# A helical minibinder against DndB

An exposed phenylalanine projects from a helix of DndB, a DNA sulfur modification protein from Actinomycetes. Around it lies a patch of mostly nonpolar side chains with a charged rim, and this is the site addressed by a 66-residue minibinder.

Target sequence: MGSSVTPQPAESPTSAGFEYVFPAIRGIQAGREFYVSMCPLRLIPKIFLFDEDELAPEVRAQRTLNKGRLPALTRYIIDNPTDYVFSALTASVDGDIRFEGIADSGVGMRAGQIRVSMAARFLINDGQHRRAAIEQALKENPDLGEETIAVVFFHDAGLARCQQMFADLNRHAVRAAPLHRSAVRPPR

Starting binder: GKLTLEQQIELVRRADRFAQGDIFVMYIALIRIFGRAERDGLSPEEMAELEAEARRLALAIIRANQ

The predicted pose of the binder on its target:
């Protein structure tokens, strides 16, 4: 069937051939599936390369205020290669994610692997500083790339709507009389 | 199970209480709530009501952080 191998226009049809594949456990909270996976550290900077693009400016500004913690977290990994412990990262995925269990019943329905399109959008929900620290630590010690961290993935279809709602918040500002123009700070 | 508009609005209000003025926590919670509301099939009018409450609470957080 020629049409079954050709690109479909619905979503990332021609680039869907590249996938991340991770071992995973499928869970359910509040009727919503989520996946706990083990991801190599070397892939973390690649998975989350564009994650900040999914944040509205007001949210991004608050998130970046804690950059002073990054050097300490980076040194923690580098100085404690046999002792470090990082808790799981939590992330939203907007794009194709598919779970494949090892069995059709029992616990094997929940143990298996996830396939996540490399074209998917990813947003770190928790662990922004740990992600950045991993990236910096890998520059000093690439051998850490074969170690793993747990990543909890949520398939979140609300990302675009939420971003749009926050982008619209400035449209609710009351049109105020202009302040004196001398109060405008020049750019640095 | 499918949640009604009223139940979805309560999720937004709980997210606000949980966020405790952290706009990033609120942002993540809203992504998940809106995704659920779409899957539950809320009408465009119901989605607009849900967004109005979310917007009201988000503005309050942003203003408090200024």
């Amino acid at each position: 069937m020629g049409s079954s191998v050709t690109p479909q226009p619905a979503e990332s049809p021609t680039s869907a051939g590249f996938e991340y594949v991770f071992p995973a456990i499928r869970g359910i909270q509040a009727g919503r599936e989520f996946y706990v996976s083990m991801c190599p550290l070397r892939l973390i900077p690649k998975i989350f390369l564009f994650d900040e693009d999914e944040l509205a400016p007001e949210v991004r500004a608050q998130r970046t205020l804690n950059k002073g913690r990054l050097p300490a977290l980076t040194r923690y990994i580098i100085d404690n290669p046999t002792d470090y412990v990082f808790s799981a990262l939590t992330a939203s995925v907007d794009g194709d994610i598919r779970f494949e269990g090892i069995a059709d019943s029992g616990v094997g329905m929940r143990a298996g692997q996830i396939r996540v399109s490399m074209a998917a959008r990813f947003l770190i929900n928790d662990g922004q500083h740990r992600r950045a620290a991993i990236e910096q630590a890998l520059k000093e010690n690439p051998d850490l790339g074969e170690e793993t961290i747990a990543v909890v993935f949520f398939h979140d279809a609300g990302l675009a709507r939420c971003q749009q709602m926050f982008a619209d918040l400035n449209r609710h500002a009351v049109r105020a009389a202009p302040l004196h123009r001398s109060a405008v700070r020049p750019p640095r | 199970g499918k949640l009604t508009l009223e139940q979805q609005i309560e999720l937004v209000r709980r997210a606000d209480r949980f966020a405790q003025g952290d706009i990033f926590v609120m942002y993540i919670a809203l992504i998940r709530i809106f995704g659920r509301a779409e899957r539950d099939g809320l009408s465009p009018e119901e989605m607009a009501e849900l967004e109005a409450e979310a917007r009201r609470l988000a503005l309050a957080i942003i203003r408090a952080n200024q």

In the starting model, binder helices 2 and 3 both meet that phenylalanine, target F166. Each candidate is made from the incumbent, the best design so far, and compared with it. All structures and binding changes are computed by predicting and rating the interface, and none is measured.

## 1. I31->L, F34->H and R39->K

All three edits fall on binder helix 2. I31 rests against target D156, G158, L159 and C162, F34 covers target R161, C162 and M165, and R39 lies near target R32.

The candidate comes out behind in the prediction. The leucine loses target G158, the histidine loses C162, and the lysine finds no lasting partner. Looser packing probably outweighs any relief of charge repulsion.

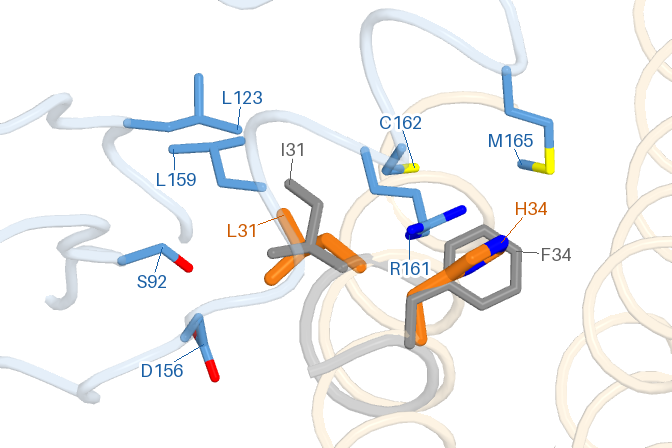
Binder edits I31->L and F34->H, old side chains in gray and new in orange, with target L159, C162 and M165 in blue. Throughout, dashed lines are the polar contacts of just the one model drawn; some don't hold up in repeat predictions, and the text doesn't count them.

## 2. R32->E and E38->W

On helix 2, binder R32 lies against target R32 and F154 and hydrogen-bonds to N125, while binder E38 forms a salt bridge with target R161.

These edits are expected to reduce affinity sharply. The glutamate touches only target R32, and the tryptophan leans on target A157. Matching charges at position 32 apparently cannot repay the lost interactions.

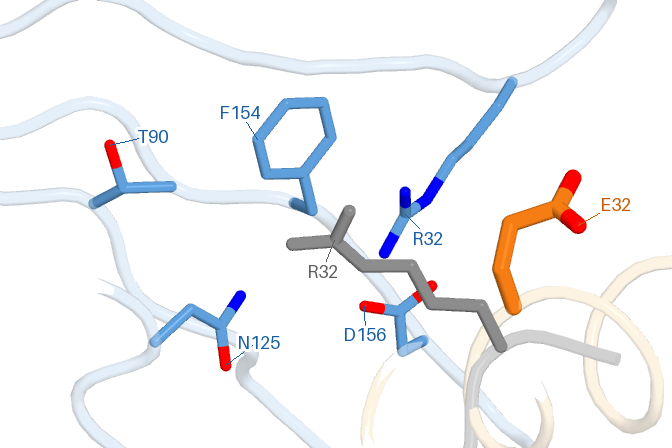
Binder edit R32->E beside target R32, N125 and F154.

## 3. E51->D and I62->Y

On helix 3, binder E51 both lies along target R161 and pairs with its charge. Binder I62 only grazes target L169.

The result scores below the incumbent. The aspartate keeps the salt bridge without the packing, and the tyrosine reaches widely, to target V59, F166 and N170 among others. Helix 2 meanwhile loses contacts, so the added bulk may shift the binder.

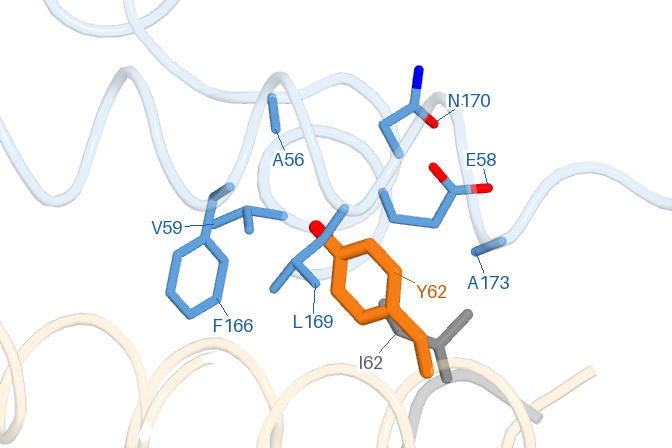
Binder edit I62->Y with target V59, F166 and L169.

## 4. Y27->R and E38->R

Binder Y27, on helix 2, hydrogen-bonds to the backbone of target E54 and touches L55, V59, L123, C162 and F166. Binder E38 pairs with target R161.

The pair is predicted to be advantageous, and both edits enter the incumbent. Binder R27 forms salt bridges with target D51 and E54 while still touching L123 and F166, and binder R38 hydrogen-bonds to the backbone of target A157. Arginine's long stem and charged tip plausibly suit the boundary between nonpolar patch and acidic loop, though neither edit is tested alone.

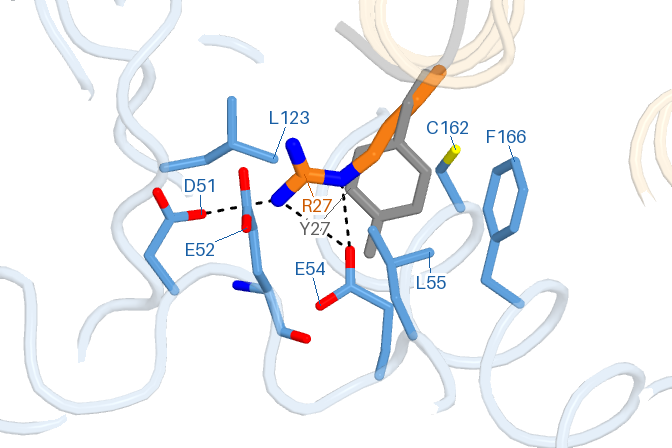
Binder edit Y27->R among target D51, E52, E54 and F166.

## 5. I23->L, F34->L and R38->M

Along binder helix 2, I23 touches target F166, F34 spans target G158, R161, C162 and M165, and R38 bonds to target A157.

This combination is expected to hurt. Binder L23 adds target V59 and M38 lies against target A157 and R161, but L34 gives up target G158 and M165. Losing the broad ring is one likely cost, and binder R27 also parts from its salt-bridge partner, target E54.

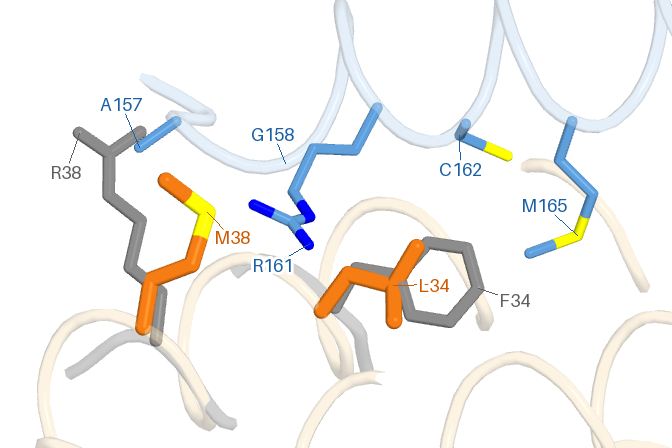
Binder edits F34->L and R38->M near target A157, R161 and M165.

## 6. F24->N and G35->Q

Early in helix 2, binder F24 nestles among target L55, R60, Q62 and R63. Binder G35 just brushes target A157 and G158.

The candidate falls far behind in the prediction and cannot be placed reliably on the target. Removing the ring or crowding the space beside the glycine could each be responsible.

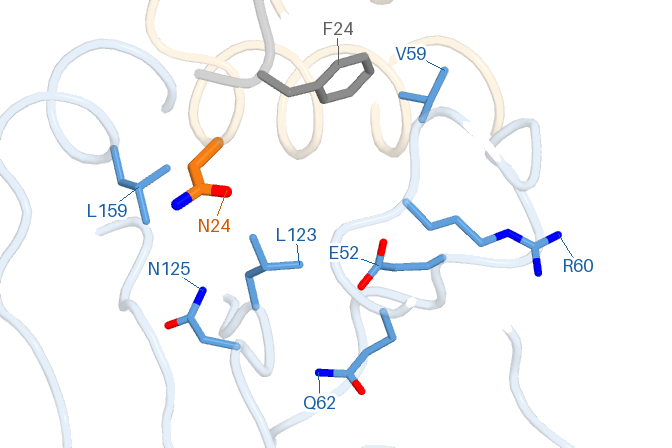
Binder edit F24->N with target V59, R60 and Q62.

## 7. F34->D and A58->M

Binder F34 covers the target helix around C162 and M165, and A58, on helix 3, sits against target F166.

The edits are predicted to be severely damaging, and no dependable binding mode emerges. Burying a carboxylate on a nonpolar surface is generally costly, and methionine may not fit where alanine does.

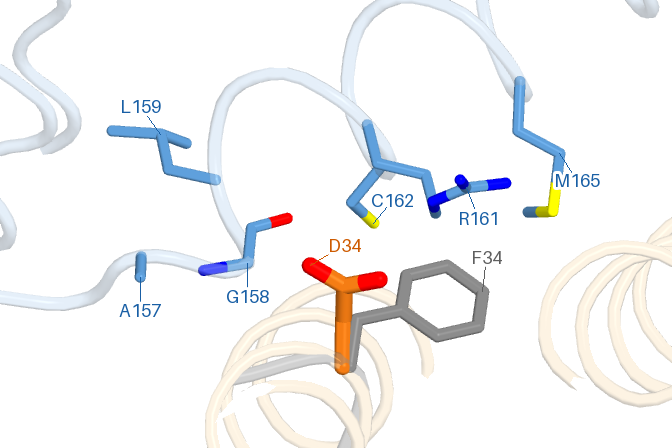
Binder edit F34->D, overlaid on the incumbent's pose, with target R161, C162 and M165.

## 8. I28->Y, R39->Q and N65->Q

Binder I28, on helix 2, touches the target strand at L123 and N125. Binder R39 meets target R32, and N65, late in helix 3, meets target Q62.

This candidate scores below the incumbent. Binder Q65 gains a hydrogen bond to target Q62 and Q39 skims target R32, while Y28 retains only target N125. The bridge from binder R27 to target D51 also disappears. The ring may be too bulky beside the strand.

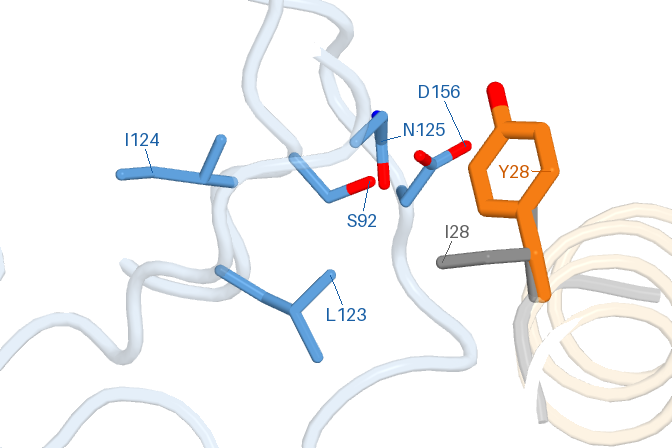
Binder edit I28->Y beside target L123 and N125.

## 9. F24->H, L30->F and R55->M

Binder F24 lies among target L55, R60, Q62 and R63, and L30 touches target F166. On helix 3, R55 runs across target M165 and L169 and pairs with D168.

A large loss of affinity is predicted. The histidine bonds to the backbone of target R63 but loses R60 and Q62. The new phenylalanine meets target M165 instead of F166, and the methionine keeps the packing without the salt bridge. One new hydrogen bond seems poor compensation.

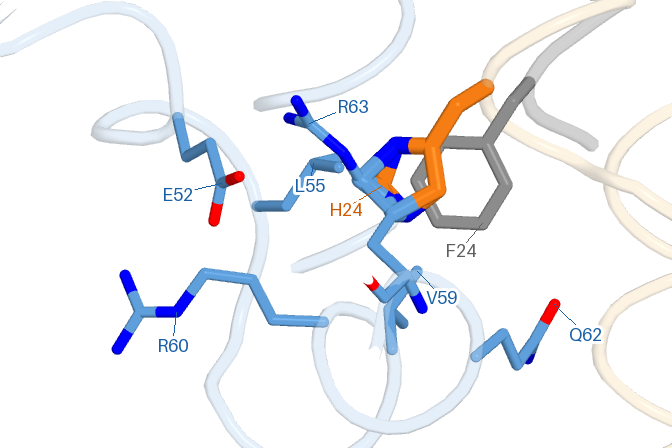
Binder edit F24->H among target L55, R60, Q62 and R63.

## 10. F34->V, E51->Q and R55->Y

All three binder residues touch target M165, and E51 and R55 form salt bridges with target R161 and D168, respectively.

The candidate scores far below the incumbent, with its placement uncertain. Valine has less reach than phenylalanine and neither salt bridge can survive, which probably weakens the hold on this target helix.

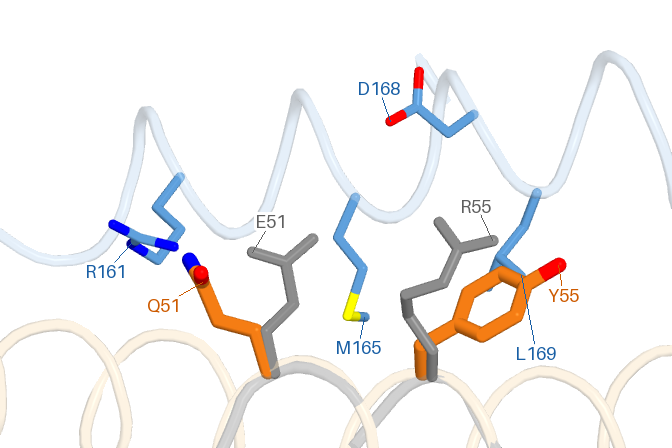
Binder edits R55->Y and E51->Q, superposed on the incumbent's pose, with target R161, M165 and D168.

## 11. Q8->N, Q20->K and I28->Q

Binder Q8, in helix 1, and Q20, in a loop, make no persistent contact. Binder I28 rests on target L123 and N125.

Together the edits are expected to reduce affinity. The first two positions stay out of contact, while Q28 hydrogen-bonds to target N125 and leaves L123. As the only interface edit, the polar replacement at 28 is the likeliest cause.

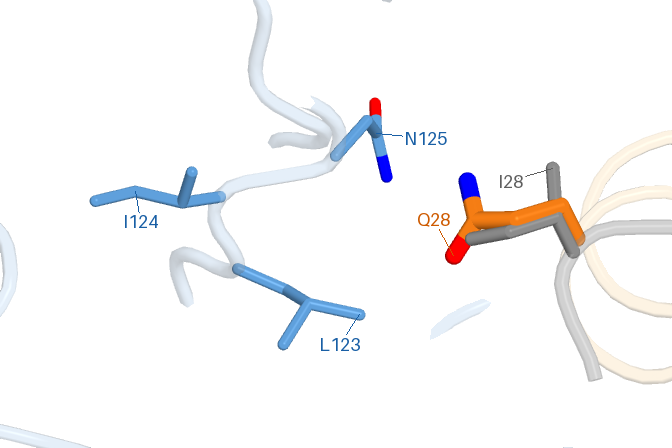
Binder edit I28->Q with target L123, I124 and N125.

## 12. Q7->E and I31->F

Binder Q7, in helix 1, has no regular partner, whereas I31 fits among target L123, D156, L159 and C162.

The prediction puts this candidate far behind. Binder E7 stays clear of the target and F31 keeps the same partners, but binder R27 and I28 both lose target L123. The ring may overfill its niche and lift its neighbors away.

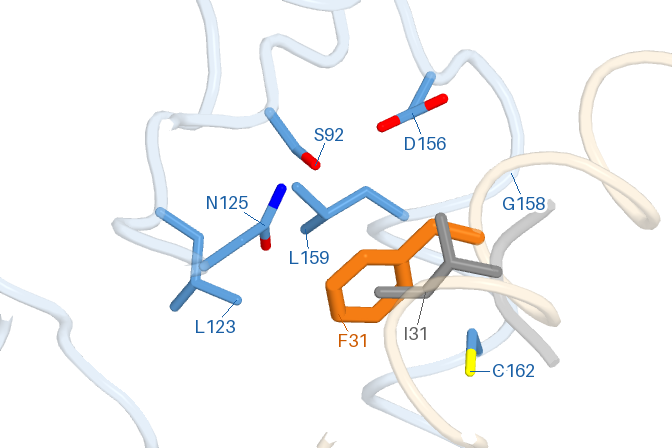
Binder edit I31->F among target L123, D156, L159 and C162.

## 13. L30->A and R55->H

Binder L30 contacts target F166, and binder R55 engages target M165, D168 and L169.

The change is expected to hurt greatly, and the model settles on no trustworthy arrangement. Histidine, shorter and mostly neutral, probably replaces arginine poorly, although trimming the leucine may contribute.

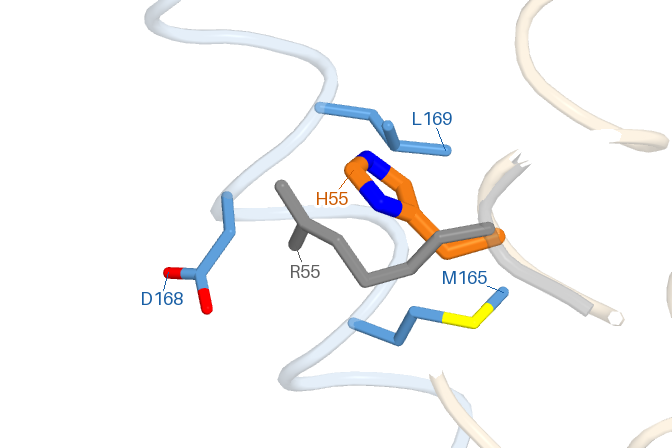
Binder edit R55->H, placed in the incumbent's pose, beside target M165, D168 and L169.

## 14. R27->G, E51->K and A54->L

Binder R27 bridges to target D51 and E54, E51 pairs with target R161, and A54 lightly touches target M165.

This set is predicted to be highly damaging, leaving no reliable contacts to inspect. Glycine removes a side chain and tends to destabilize helices, lysine would face a like charge, and leucine needs more room. Any of these could matter.

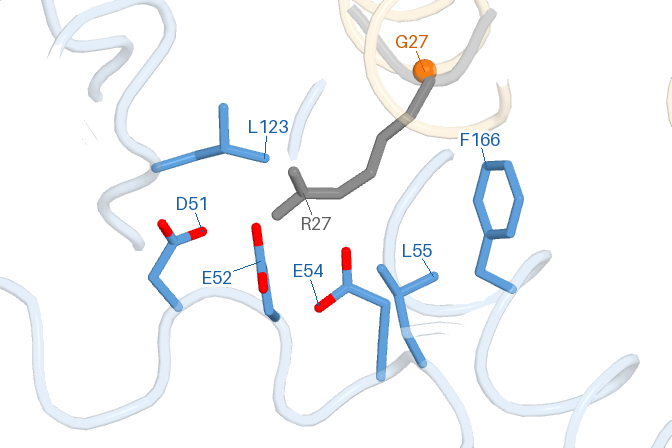
Binder edit R27->G, mapped onto the incumbent's pose, with target D51, E54 and F166.

## 15. F24->E, F34->I and R39->Y

Binder F24 lies by target L55 and R63, F34 by target C162 and M165, and R39 by target R32.

The candidate comes out far behind in the prediction, without a well-defined complex. Removing both phenylalanines from helix 2 is a plausible cause, consistent with earlier edits at those positions.

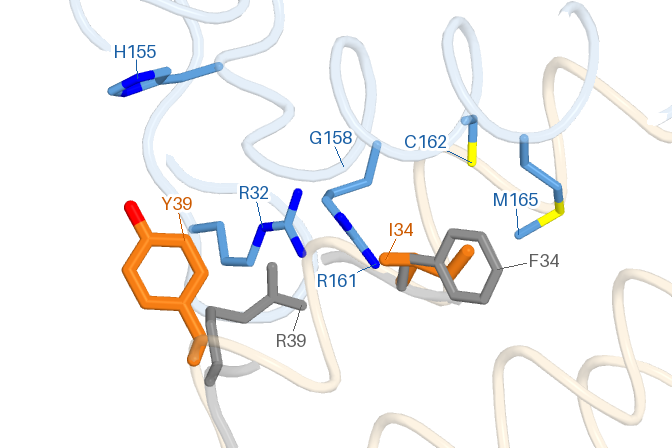
Binder edits F34->I and R39->Y with target R32, C162 and M165.

## 16. I28->L, L30->A and R38->M

On binder helix 2, I28 touches target L123 and N125, L30 touches target F166, and R38 bonds to the backbone of target A157.

This candidate scores above the incumbent and replaces it, carrying all three edits forward. Binder L28 keeps target N125, A30 grazes target C162, and M38 rests on target A157. Contacts are mostly lost, including the bridge from binder R27 to target D51, so they do not explain the gain. L30->A and R38->M also occur in losing candidates, which suggests that their companions there matter.

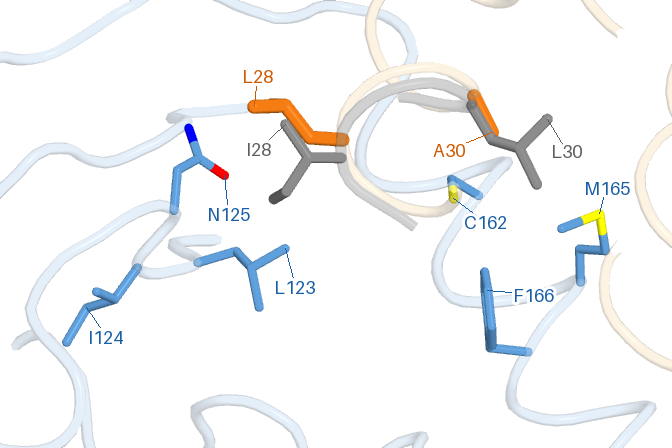
Binder edits I28->L and L30->A near target N125, C162 and F166.

## 17. R27->M, L28->I and M47->D

Binder R27 now pairs with target E52 and E54, L28 touches target N125, and M47, on helix 3, lies against target R161.

Predicted affinity drops steeply, and the binder's position becomes uncertain. Since isoleucine at 28 serves in earlier incumbents, suspicion falls on the lost charge at 27 or the lost nonpolar side chain at 47.

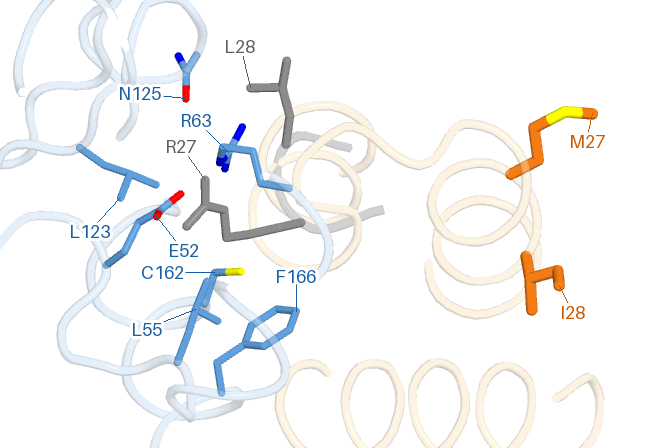
Binder edits R27->M and L28->I, overlaid on the incumbent's pose, with target E52, L123 and N125.

## 18. L28->A and E49->K

Binder L28 meets target N125, while E49, on helix 3, has no stable target contact.

The pair scores below the incumbent and is not kept. Binder A28 still reaches target N125, K49 remains free, and R27 trades its bridge with target E52 for one with D51. Alanine may bury too little surface, but the contacts give no clear explanation.

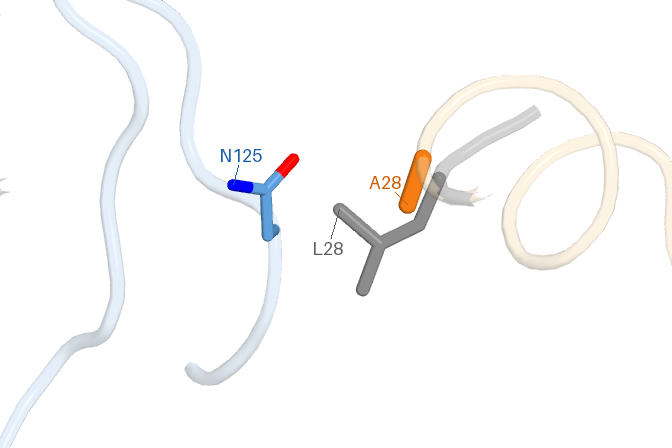
Binder edit L28->A beside target N125.

## What the target wants from a binder

The best design overall is candidate 16, which carries Y27->R, I28->L, L30->A and E38->M relative to the start. It comes out ahead of the starting binder in the prediction, with a confidently modelled interface.

Final binder: GKLTLEQQIELVRRADRFAQGDIFVMRLAAIRIFGRAMRDGLSPEEMAELEAEARRLALAIIRANQ

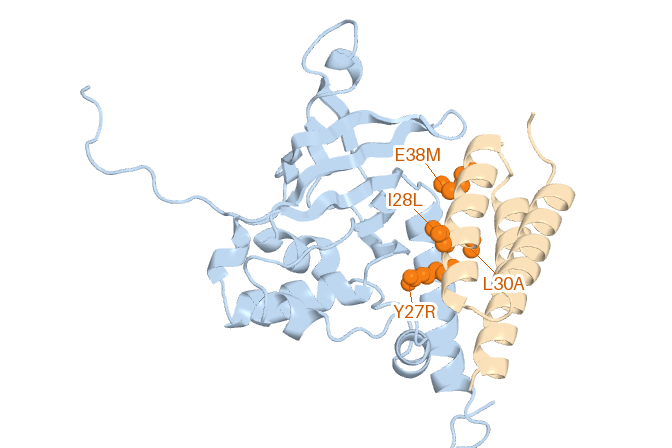
The final complex, with the target pale blue, the binder pale orange and side chains that differ from the start as orange spheres.

The predictions favor a largely nonpolar face on binder helix 2: phenylalanine at 24 against target L55, R60 and R63, isoleucine at 31 beside target L159 and C162, and phenylalanine at 34 over target R161, C162 and M165. Arginine at 27 links the target's acidic loop to L123 and F166. A medium aliphatic residue suits 28, while alanine at 30 and methionine at 38 are accommodated alongside leucine there.

On helix 3, the favored designs keep M47 and E51 against target R161, R55 across target M165 and L169, and a small residue at 58 facing target F166.

The predictions disfavor candidates that replace either phenylalanine, put aromatic bulk at 28 or 31, or remove the charges at 27, 51 or 55. Because every candidate combines edits, these preferences are inferences, and extra contacts or a new hydrogen bond alone do not ensure better predicted binding.